Substitutions in a minibinder against a YhcH/YjgK/YiaL family protein

The target was a YhcH/YjgK/YiaL family protein, with this sequence: MIYDTLNNLPNYLGMSDNLDAVIEFVMARDINNLPAGKTRIDGDKAVVTVSTVTPQTSDKALFQRRDDHLTLETDLEGSELFEVSLGELTPTRPADEAADLTVGTAGTSIAGMLCEGRFALYLAGEPYKSGLKAQGCGKLKKAVFSIELDEDEEAE

The starting minibinder had this sequence: MEILRKLFRLSQKSYKEYKKNKNKKDLPRLRLFVFPKSDSFYVVVIIDKGKKKTKISIEEIKLK

Modelled complex:
Amino acid sequence: MIYDTLNNLPNYLGMSDNLDAVIEFVMARDINNLPAGKTRIDGDKAVVTVSTVTPQTSDKALFQRRDDHLTLETDLEGSELFEVSLGELTPTRPADEAADLTVGTAGTSIAGMLCEGRFALYLAGEPYKSGLKAQGCGKLKKAVFSIELDEDEEAE
Amino acid sequence: MEILRKLFRLSQKSYKEYKKNKNKKDLPRLRLFVFPKSDSFYVVVIIDKGKKKTKISIEEIKLK
């Protein structure tokens, strides 16, 4: 995972083309003005979803993993806790291949908070929980960026 | 910063290979964690070889 401030997003340019498109999109506008629902940044390769959610406690949430997407999450309103597993995800139901989503149980290895002006970038294959209830926060407005992995180009 | 970009690409490529062959033994997986500190990054690189011993490396990389 990458955990940083939104102002530092330009430091992560050059990692993937689809991530670059998301970084440029965020830096070119005030994302607080995005409409609720989906906005296509680059077709299906880069999509942002703005939603309002009620945060859950960790014991009621499942770990999620995407195999072919990066996920960049930031809070537009409110604060949340997150957890990341260094272990394997044990699925509790069949994978949703259309959504690139596997959910289940895993051991928590890292925990933190998304505060004002921060993001978490969850990498492909990382089990994580997000949108967890932070003290004093009963409602979250989130921007969640779905970012397809680049095609399998040669590493240097 | 080029080191971080290379580590990112390697971590994702290693997951793609792991995912294709997860039923085969000893396929390594590289995990990457980046946590900023004022003038640097903490970069945690984890090499997981499934049932074999996991290796962990923690590096500090200067921003400038």
């Amino acid at each position: 995972m990458i955990y940083d401030t939104l102002n530092n997003l330009p430091n992560y340019l050059g990692m993937s083309d689809n991530l670059d498109a998301v970084i440029e999109f965020v830096m070119a506008r005030d994302i607080n003005n995005l409409p609720a629902g989906k906005t296509r940044i680059d077709g299906d390769k880069a999509v942002v979803t703005v939603s309002t959610v009620t945060p859950q406690t960790s014991d009621k949430a499942l770990f999620q993993r995407r195999d072919d997407h990066l996920t960049l999450e930031t809070d537009l309103e409110g604060s949340e806790l997150f957890e990341v597993s260094l272990g394997e995800l044990t699925p509790t139901r069949p994978a949703d291949e259309a959504a690139d989503l596997t959910v289940g149980t895993a051991g928590t290895s890292i925990a933190g908070m998304l505060c004002e002006g921060r993001f978490a970038l969850y990498l492909a294959g990382e089990p994580y929980k997000s949108g967890l209830k932070a003290q004093g926060c009963g409602k979250l407005k989130k921007a969640v960026f779905s970012i397809e992995l680049d095609e399998d180009e040669e590493a240097e | 910063m080029e080191i971080l970009r290379k580590l990112f690409r390697l971590s994702q490529k290693s997951y793609k290979e792991y995912k294709k062959n997860k039923n085969k033994k000893d396929l390594p997986r590289l995990r990457l964690f980046v946590f900023p500190k004022s003038d640097s990054f903490y970069v945690v690189v984890i090499i997981d070889k499934g049932k074999k011993k996991t290796k962990i490396s923690i590096e500090e990389i200067k921003l400038k």

All structures and effects on binding described here were computed predictions, not measurements.

The first mutant carried Arg29→Gln in the binder's first strand, where the arginine had rested against target Gly125 and hydrogen-bonded to its backbone. This variant was expected to bind better than the starting design, and it became the current lead. Gln29 made no lasting contact, but binder Arg31 settled against target Glu126 and binder Tyr42 hydrogen-bonded to target Asp4 and Asn11, while a few other contacts lapsed. The benefit may have come from this wider adjustment.

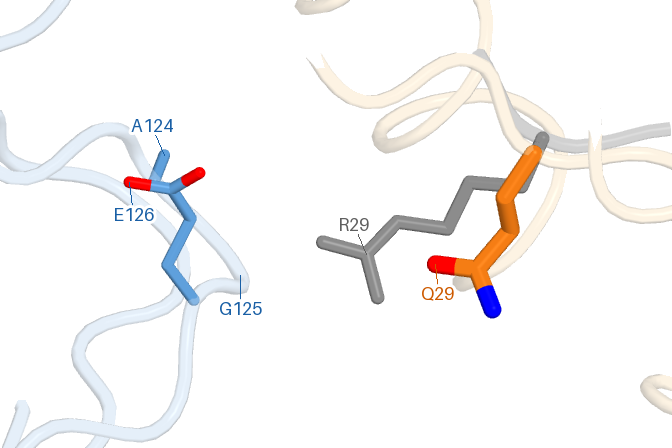
Arg29→Gln near target Ala124, Gly125 and Glu126, with the old side chain in gray, the new one in orange and target residues in blue. Throughout, dashed lines are the polar contacts of just the one model drawn; the description keeps to bonds found in a majority of the models.

Leu4→Asn/Arg5→Ser/Lys49→Met changed the binder's helix and second strand. Leu4 had lain against target Tyr12 and Met15, Arg5 had touched Gly14 and Met15 and hydrogen-bonded to the Leu13 backbone, and Lys49 had bonded to the Leu86 backbone. The prediction was a probable impairment. Asn4 only grazed target Met15, Ser5 bonded to the Gly14 backbone, and Met49 made no stable contact. Small polar side chains plausibly covered the Tyr12 and Met15 patch less well, though the lost Lys49 bond could also have mattered.

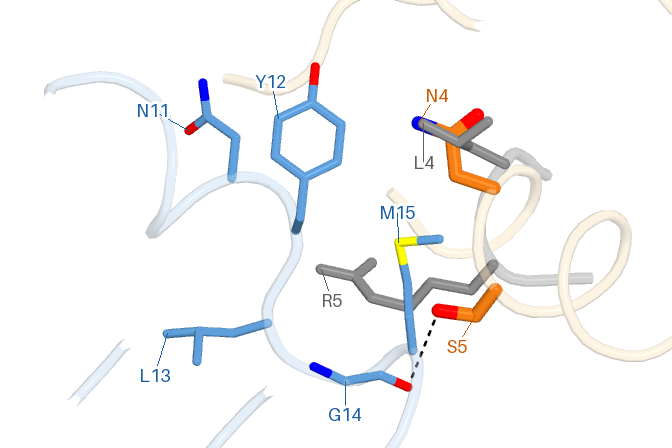
Leu4→Asn and Arg5→Ser beside the target stretch from Asn11 to Met15.

Next came Arg5→Tyr/Phe8→Met/Leu32→Tyr. Beside Arg5 on the binder's helix, Phe8 had nestled among target Met15, Leu70 and Leu123, while Leu32 in the first strand had paired backbone to backbone with target Met1. Predicted binding weakened greatly, and the mutant could not be placed reliably on the target. Losing an aromatic ring from a hydrophobic cluster was one possible cause, but either new tyrosine might also have fitted poorly.

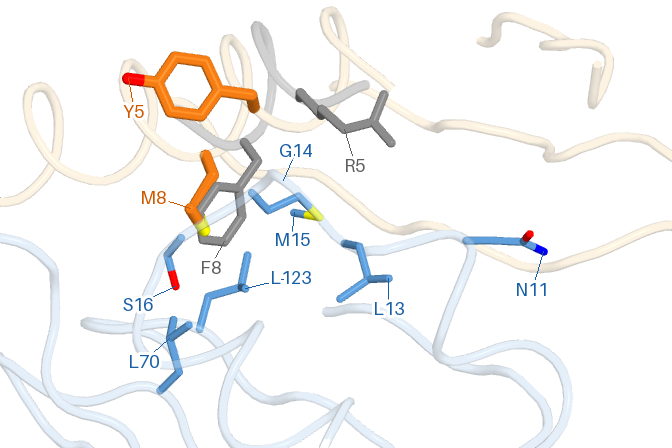
Arg5→Tyr and Phe8→Met with target residues including Leu13, Met15, Leu70 and Leu123.

Asn23→Gly/Asp48→Thr/Lys53→Ile altered a loop and the second and third strands of the binder, at positions with no persistent target contact. The modelled interaction gained strength, and this mutant became the current lead. Thr48 and Ile53 both brushed target Leu86, binder Ile46 leaned on that same leucine, and binder Val34 met target Tyr12, although binder Tyr42 lost its contacts. Less charged surroundings may have suited the nonpolar Leu86, but no substitution could be credited alone.

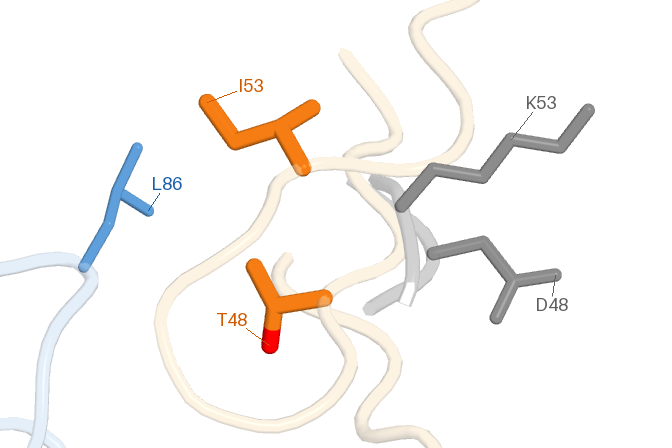
Asp48→Thr and Lys53→Ile near target Leu86, with the old binder laid onto the new pose.

Ser11→Val/Tyr15→Ala/Lys22→Arg involved the binder's helix and the loop after it. Ser11 had skimmed target Leu123, and Lys22 had formed a salt bridge with Glu88. Tyr15 had hydrogen-bonded to target Arg65 and Asp67 and lain along Ala124 and Gly125. Computed binding was essentially unaltered, so the lead stayed. Val11 and Ala15 made only light contact, while Arg22 formed a salt bridge with target Asp67 near the like-charged Arg65, and binder Tyr18 leaned on target Glu88. Either the tyrosine at 15 was dispensable or the other changes offset its loss.

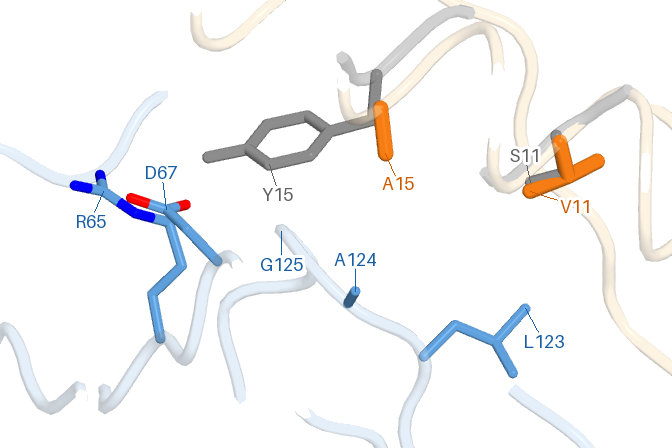
Ser11→Val and Tyr15→Ala with target Arg65, Asp67, Leu123, Ala124 and Gly125.

Lys22→Arg/Phe41→Val again replaced the lysine that bridged to target Glu88, along with a second-strand phenylalanine that had no regular partner on the target. Predicted affinity rose, making this the current lead. Val41 lightly touched target Asp4 and Tyr12, while Arg22 lost the bridge and sat near target Arg65. These contacts did not explain the gain.

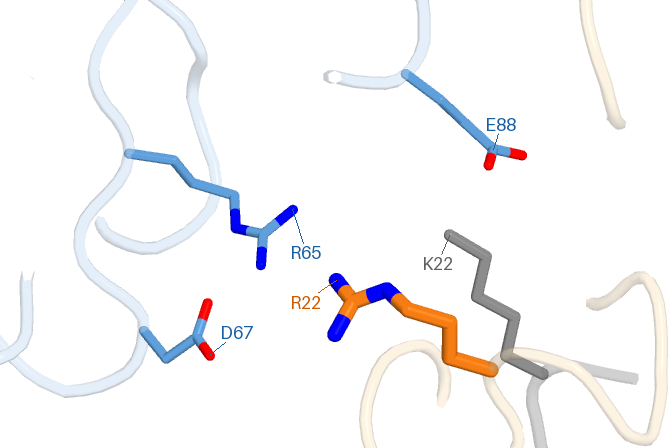
Lys22→Arg among target Arg65, Asp67 and Glu88.

In Arg5→Lys/Phe35→Ala/Pro36→Asn, the binder's arginine had held target Leu13 to Met15, its Phe35 had rested on Tyr3, and its Pro36 on Tyr3 and Asp4. The variant was expected to equal the current lead and was not kept. Lys5 still touched target Gly14, Ala35 grazed Tyr3, and Asn36 stayed against Asp4 while hydrogen-bonding to Asn8. Lysine may have been an adequate stand-in as another long cation, and a ring at 35 appeared unnecessary in this combination.

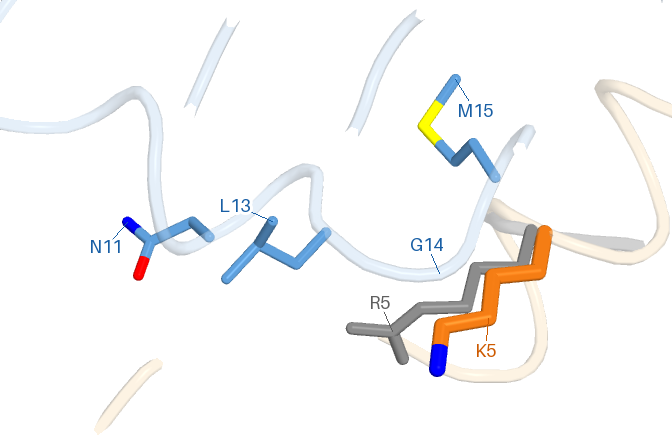
Arg5→Lys beside target Asn11, Leu13, Gly14 and Met15.

Phe8→Asp/Phe33→Ile/Pro36→Val replaced the binder's ring in the Met15, Leu70 and Leu123 cluster, its proline by target Tyr3 and Asp4, and a first-strand phenylalanine that had touched target Met1, Val84, Leu86 and Ile110. The computed result was a severe impairment, with no trustworthy bound arrangement. Burying a carboxylate among hydrophobic side chains is costly, which made Asp8 a likely culprit, though it was not tested alone.

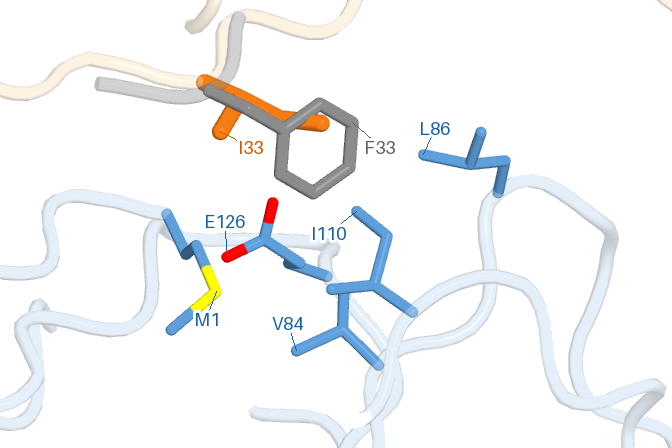
Phe33→Ile with target Met1, Val84, Leu86, Ile110 and Glu126.

Ile46→Gln changed a single second-strand residue of the binder, which had pressed against target Leu86. Predicted binding weakened. Gln46 kept that contact and added a hydrogen bond to the Leu86 backbone, but binder Arg31 lost its salt bridge with target Glu126 and binder Phe33 slipped off target Val84. The new polar contacts, here and elsewhere, apparently did not repay the cost of setting an amide against a leucine.

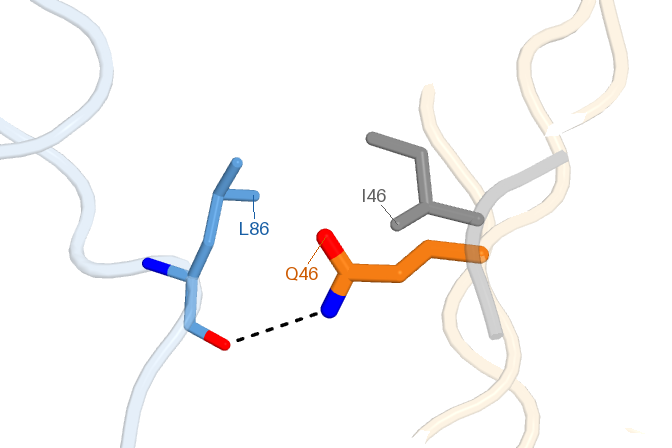
Ile46→Gln next to target Leu86.

Arg9→Ser shortened a binder helix residue that had hydrogen-bonded to the backbone of target Gly14. The modelled interaction kept the strength of the current lead, which was retained. Ser9 had no lasting target contact, so the arginine's bond probably contributed little, as is common when water competes for the same groups.

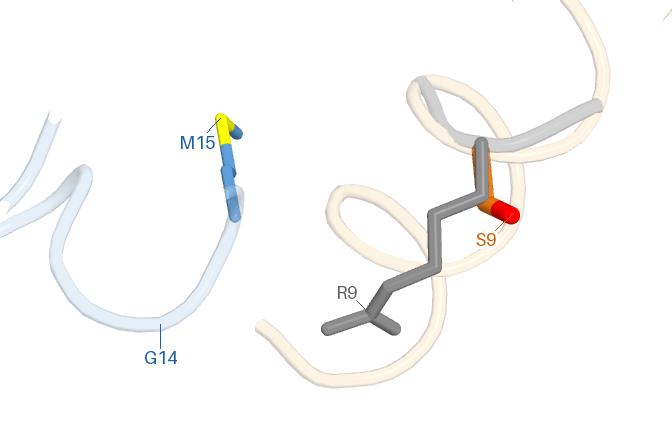
Arg9→Ser near target Gly14 and Met15.

Lys19→Asp/Ile46→Leu revisited the binder's contact with target Leu86 and replaced a helix lysine that had hydrogen-bonded to the target Asp67 backbone and formed a salt bridge with Asp68. Computed binding was about the same, and the lead stood. Leu46 still lay against Leu86, consistent with a preference for an aliphatic side chain there. Asp19 sat near the like-charged Asp67, but binder Lys16 switched from target Asp152 to Asp68, perhaps compensating.

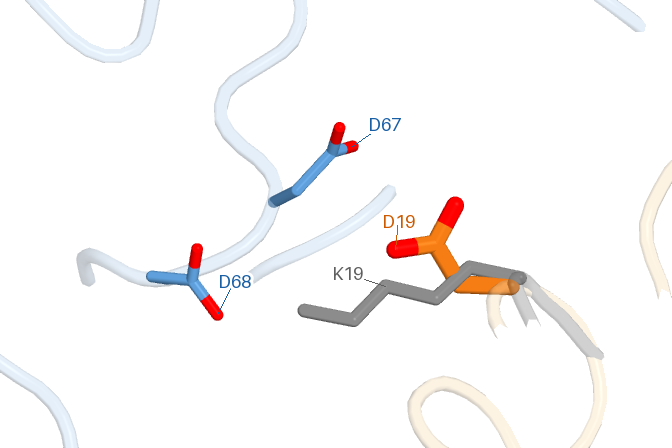
Lys19→Asp beside target Asp67 and Asp68.

Tyr15→Lys/Leu32→Ile replaced the binder's tyrosine between target Arg65, Asp67 and Gly125, and the leucine whose backbone paired with target Met1. Predicted affinity fell. Lys15 retained only the Gly125 contact, while Ile32 kept the backbone pairing and reached target Leu123. Since alanine at 15 had been tolerated in another combination, the lost tyrosine contacts were not a sufficient explanation. A positive charge near target Arg65, or the branched side chain at 32, might have been responsible.

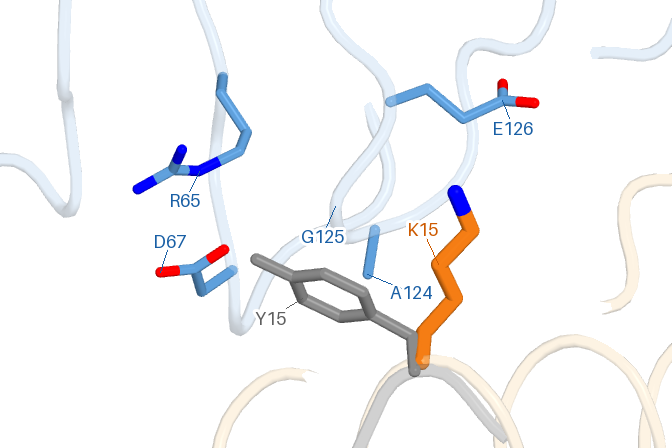
Tyr15→Lys with target Arg65, Asp67, Ala124, Gly125 and Glu126.

Leu63→Phe enlarged a residue at the binder's tail that had touched target Asn11. In the prediction this was a probable wash, and it was not adopted. Phe63 reached target Tyr12 as well as Asn11, but extra contact from a possibly mobile chain end seemed to add little.

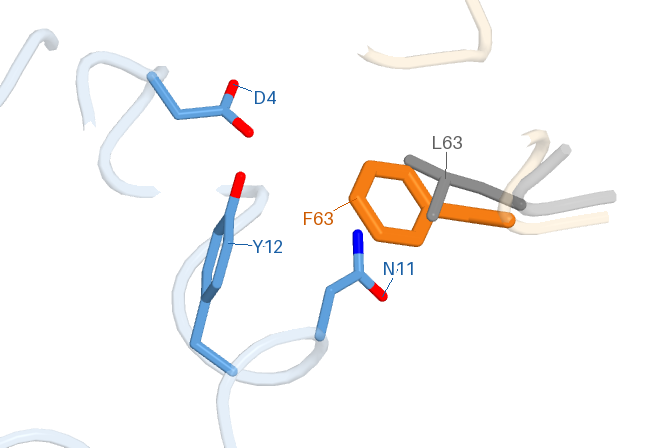
Leu63→Phe near target Asp4, Asn11 and Tyr12.

Arg5→Met/Tyr15→Asp/Phe33→Leu changed the binder at three separate sites: along target Leu13 to Met15, beside Arg65 and Asp67, and over Val84, Leu86 and Ile110. Modelled binding weakened sharply, and no dependable complex emerged. Asp15 may have been repelled by target Asp67, and Met5 could not donate the arginine's hydrogen bond, but the effects could not be separated.

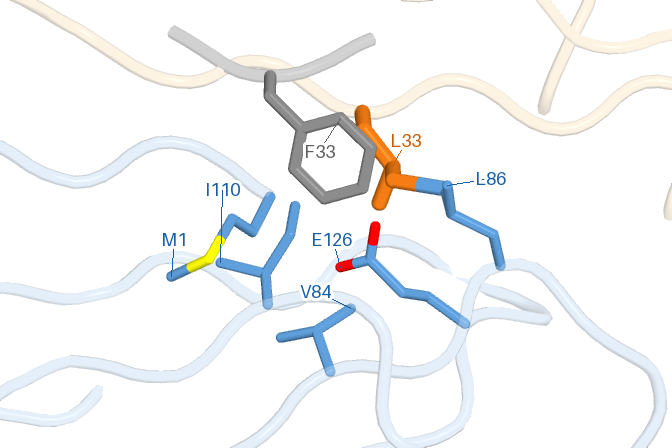
Phe33→Leu among target Met1, Val84, Leu86, Ile110 and Glu126.

Arg31→Phe/Phe33→Ile altered neighboring side chains on the binder's first strand. Arg31 had lain on target Leu86, hydrogen-bonded to the Ser85 backbone and formed a salt bridge with Glu126, next to the Phe33 patch. The predicted interaction kept its strength, leaving the lead in place. Phe31 covered target Leu86 and Glu126, and Ile33 touched only Ile110. Nonpolar contact apparently could substitute for the salt bridge, and the tolerance of Ile33 suggested that it had not by itself caused the collapse of the Asp8 mutant.

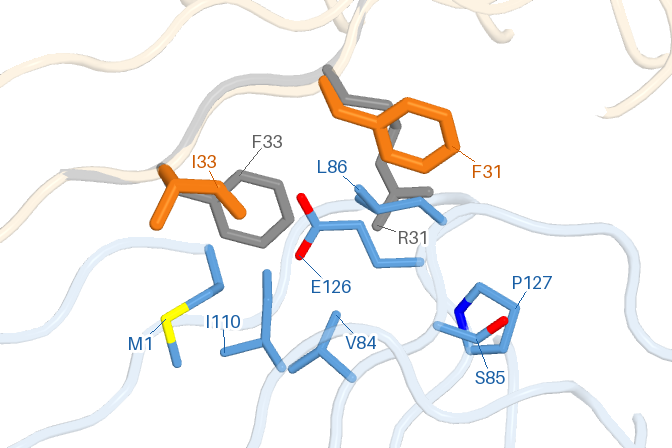
Arg31→Phe and Phe33→Ile with target residues including Ser85, Leu86, Ile110 and Glu126.

In Lys19→Val/Leu32→Val/Phe35→Tyr, the original binder residues had engaged target Asp67 and Asp68, the Met1 backbone, and Tyr3, respectively. Weaker binding was computed. Val19 touched Asp67 without polar bonds, Val32 and Tyr35 preserved the old contacts, and binder Asp26 came near the like-charged target Glu88. The Lys19 salt bridge had been expendable before, so suspicion also fell on a second beta-branched residue at 32, although the contacts showed no defect there.

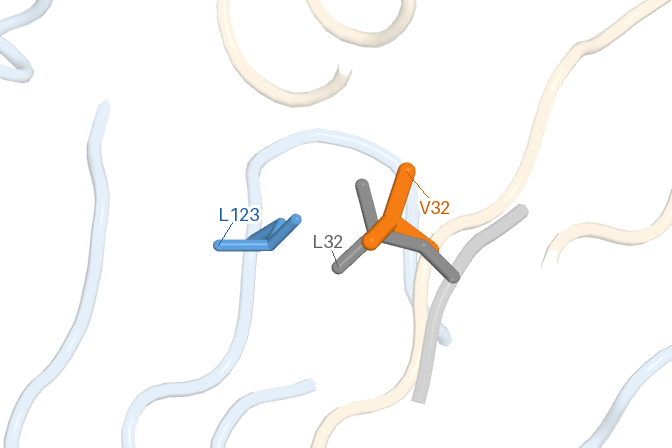
Leu32→Val near target Leu123.

Arg31→Leu/Phe33→Ile/Thr54→Ile again replaced the binder's arginine at target Ser85, Leu86 and Glu126 and its phenylalanine over Val84 and Ile110, along with a third-strand threonine that had no regular target contact. Predicted affinity rose, and this mutant became the current lead. Leu31 rested on target Leu86 and Ile33 on Ile110, while Ile54 stayed clear of the target. Compared with the Phe31/Ile33 mutant, the advantage lay in Leu31, Ile54 or both. Leucine may have fitted the nonpolar patch better, or isoleucine may have steadied the binder's sheet.

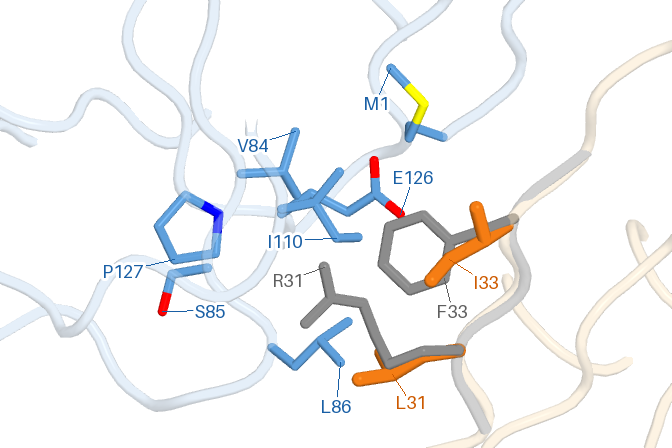
Arg31→Leu and Phe33→Ile with target residues including Val84, Leu86, Ile110 and Glu126.

This last lead was the best design overall and was predicted to bind far better than the start, with a confidently modelled interface. It carried Lys22→Arg/Asn23→Gly/Arg29→Gln/Arg31→Leu/Phe33→Ile/Phe41→Val/Asp48→Thr/Lys53→Ile/Thr54→Ile.

Its sequence was: MEILRKLFRLSQKSYKEYKKNRGKKDLPQLLLIVFPKSDSVYVVVIITKGKKIIKISIEEIKLK

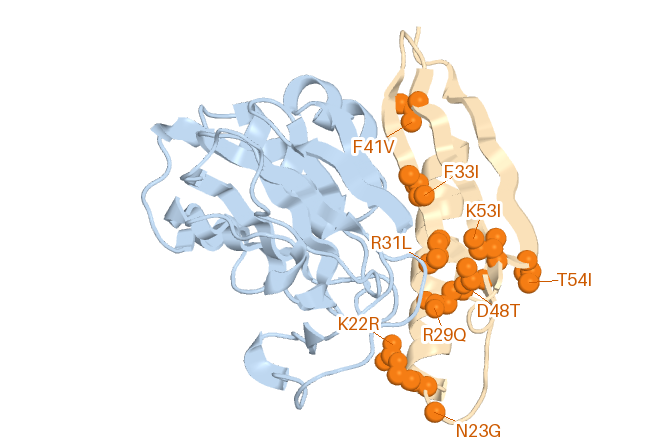
The final complex, with the target in pale blue, the binder in pale orange and side chains that differ from the start as orange spheres.

Overall, the predictions favored a binder whose strand paired with target Met1 and Tyr3 through the backbones of Leu32 and Val34, and whose helix set Leu4 against target Tyr12 and Phe8 among Met15, Leu70 and Leu123. Every mutant that replaced binder Leu4, Phe8 or Leu32 fared worse, though always alongside other substitutions. A long cation at binder position 5 suited the target's Leu13 to Met15 loop. Around target Leu86 and Ile110, the predictions favored aliphatic side chains at binder positions 31, 33 and 46 and uncharged ones at 48 and 53, with glutamine preferred to arginine at 29.

Binder Tyr15 and Lys19 served the target's Asp67 region, though each could be replaced in some combination, and positions 9, 35 and 63 were permissive. The predictions argued against glutamine at 46 and, less cleanly, against a charge at 8 or 15. They gave little reason to add hydrogen bonds or salt bridges at the expense of nonpolar fit.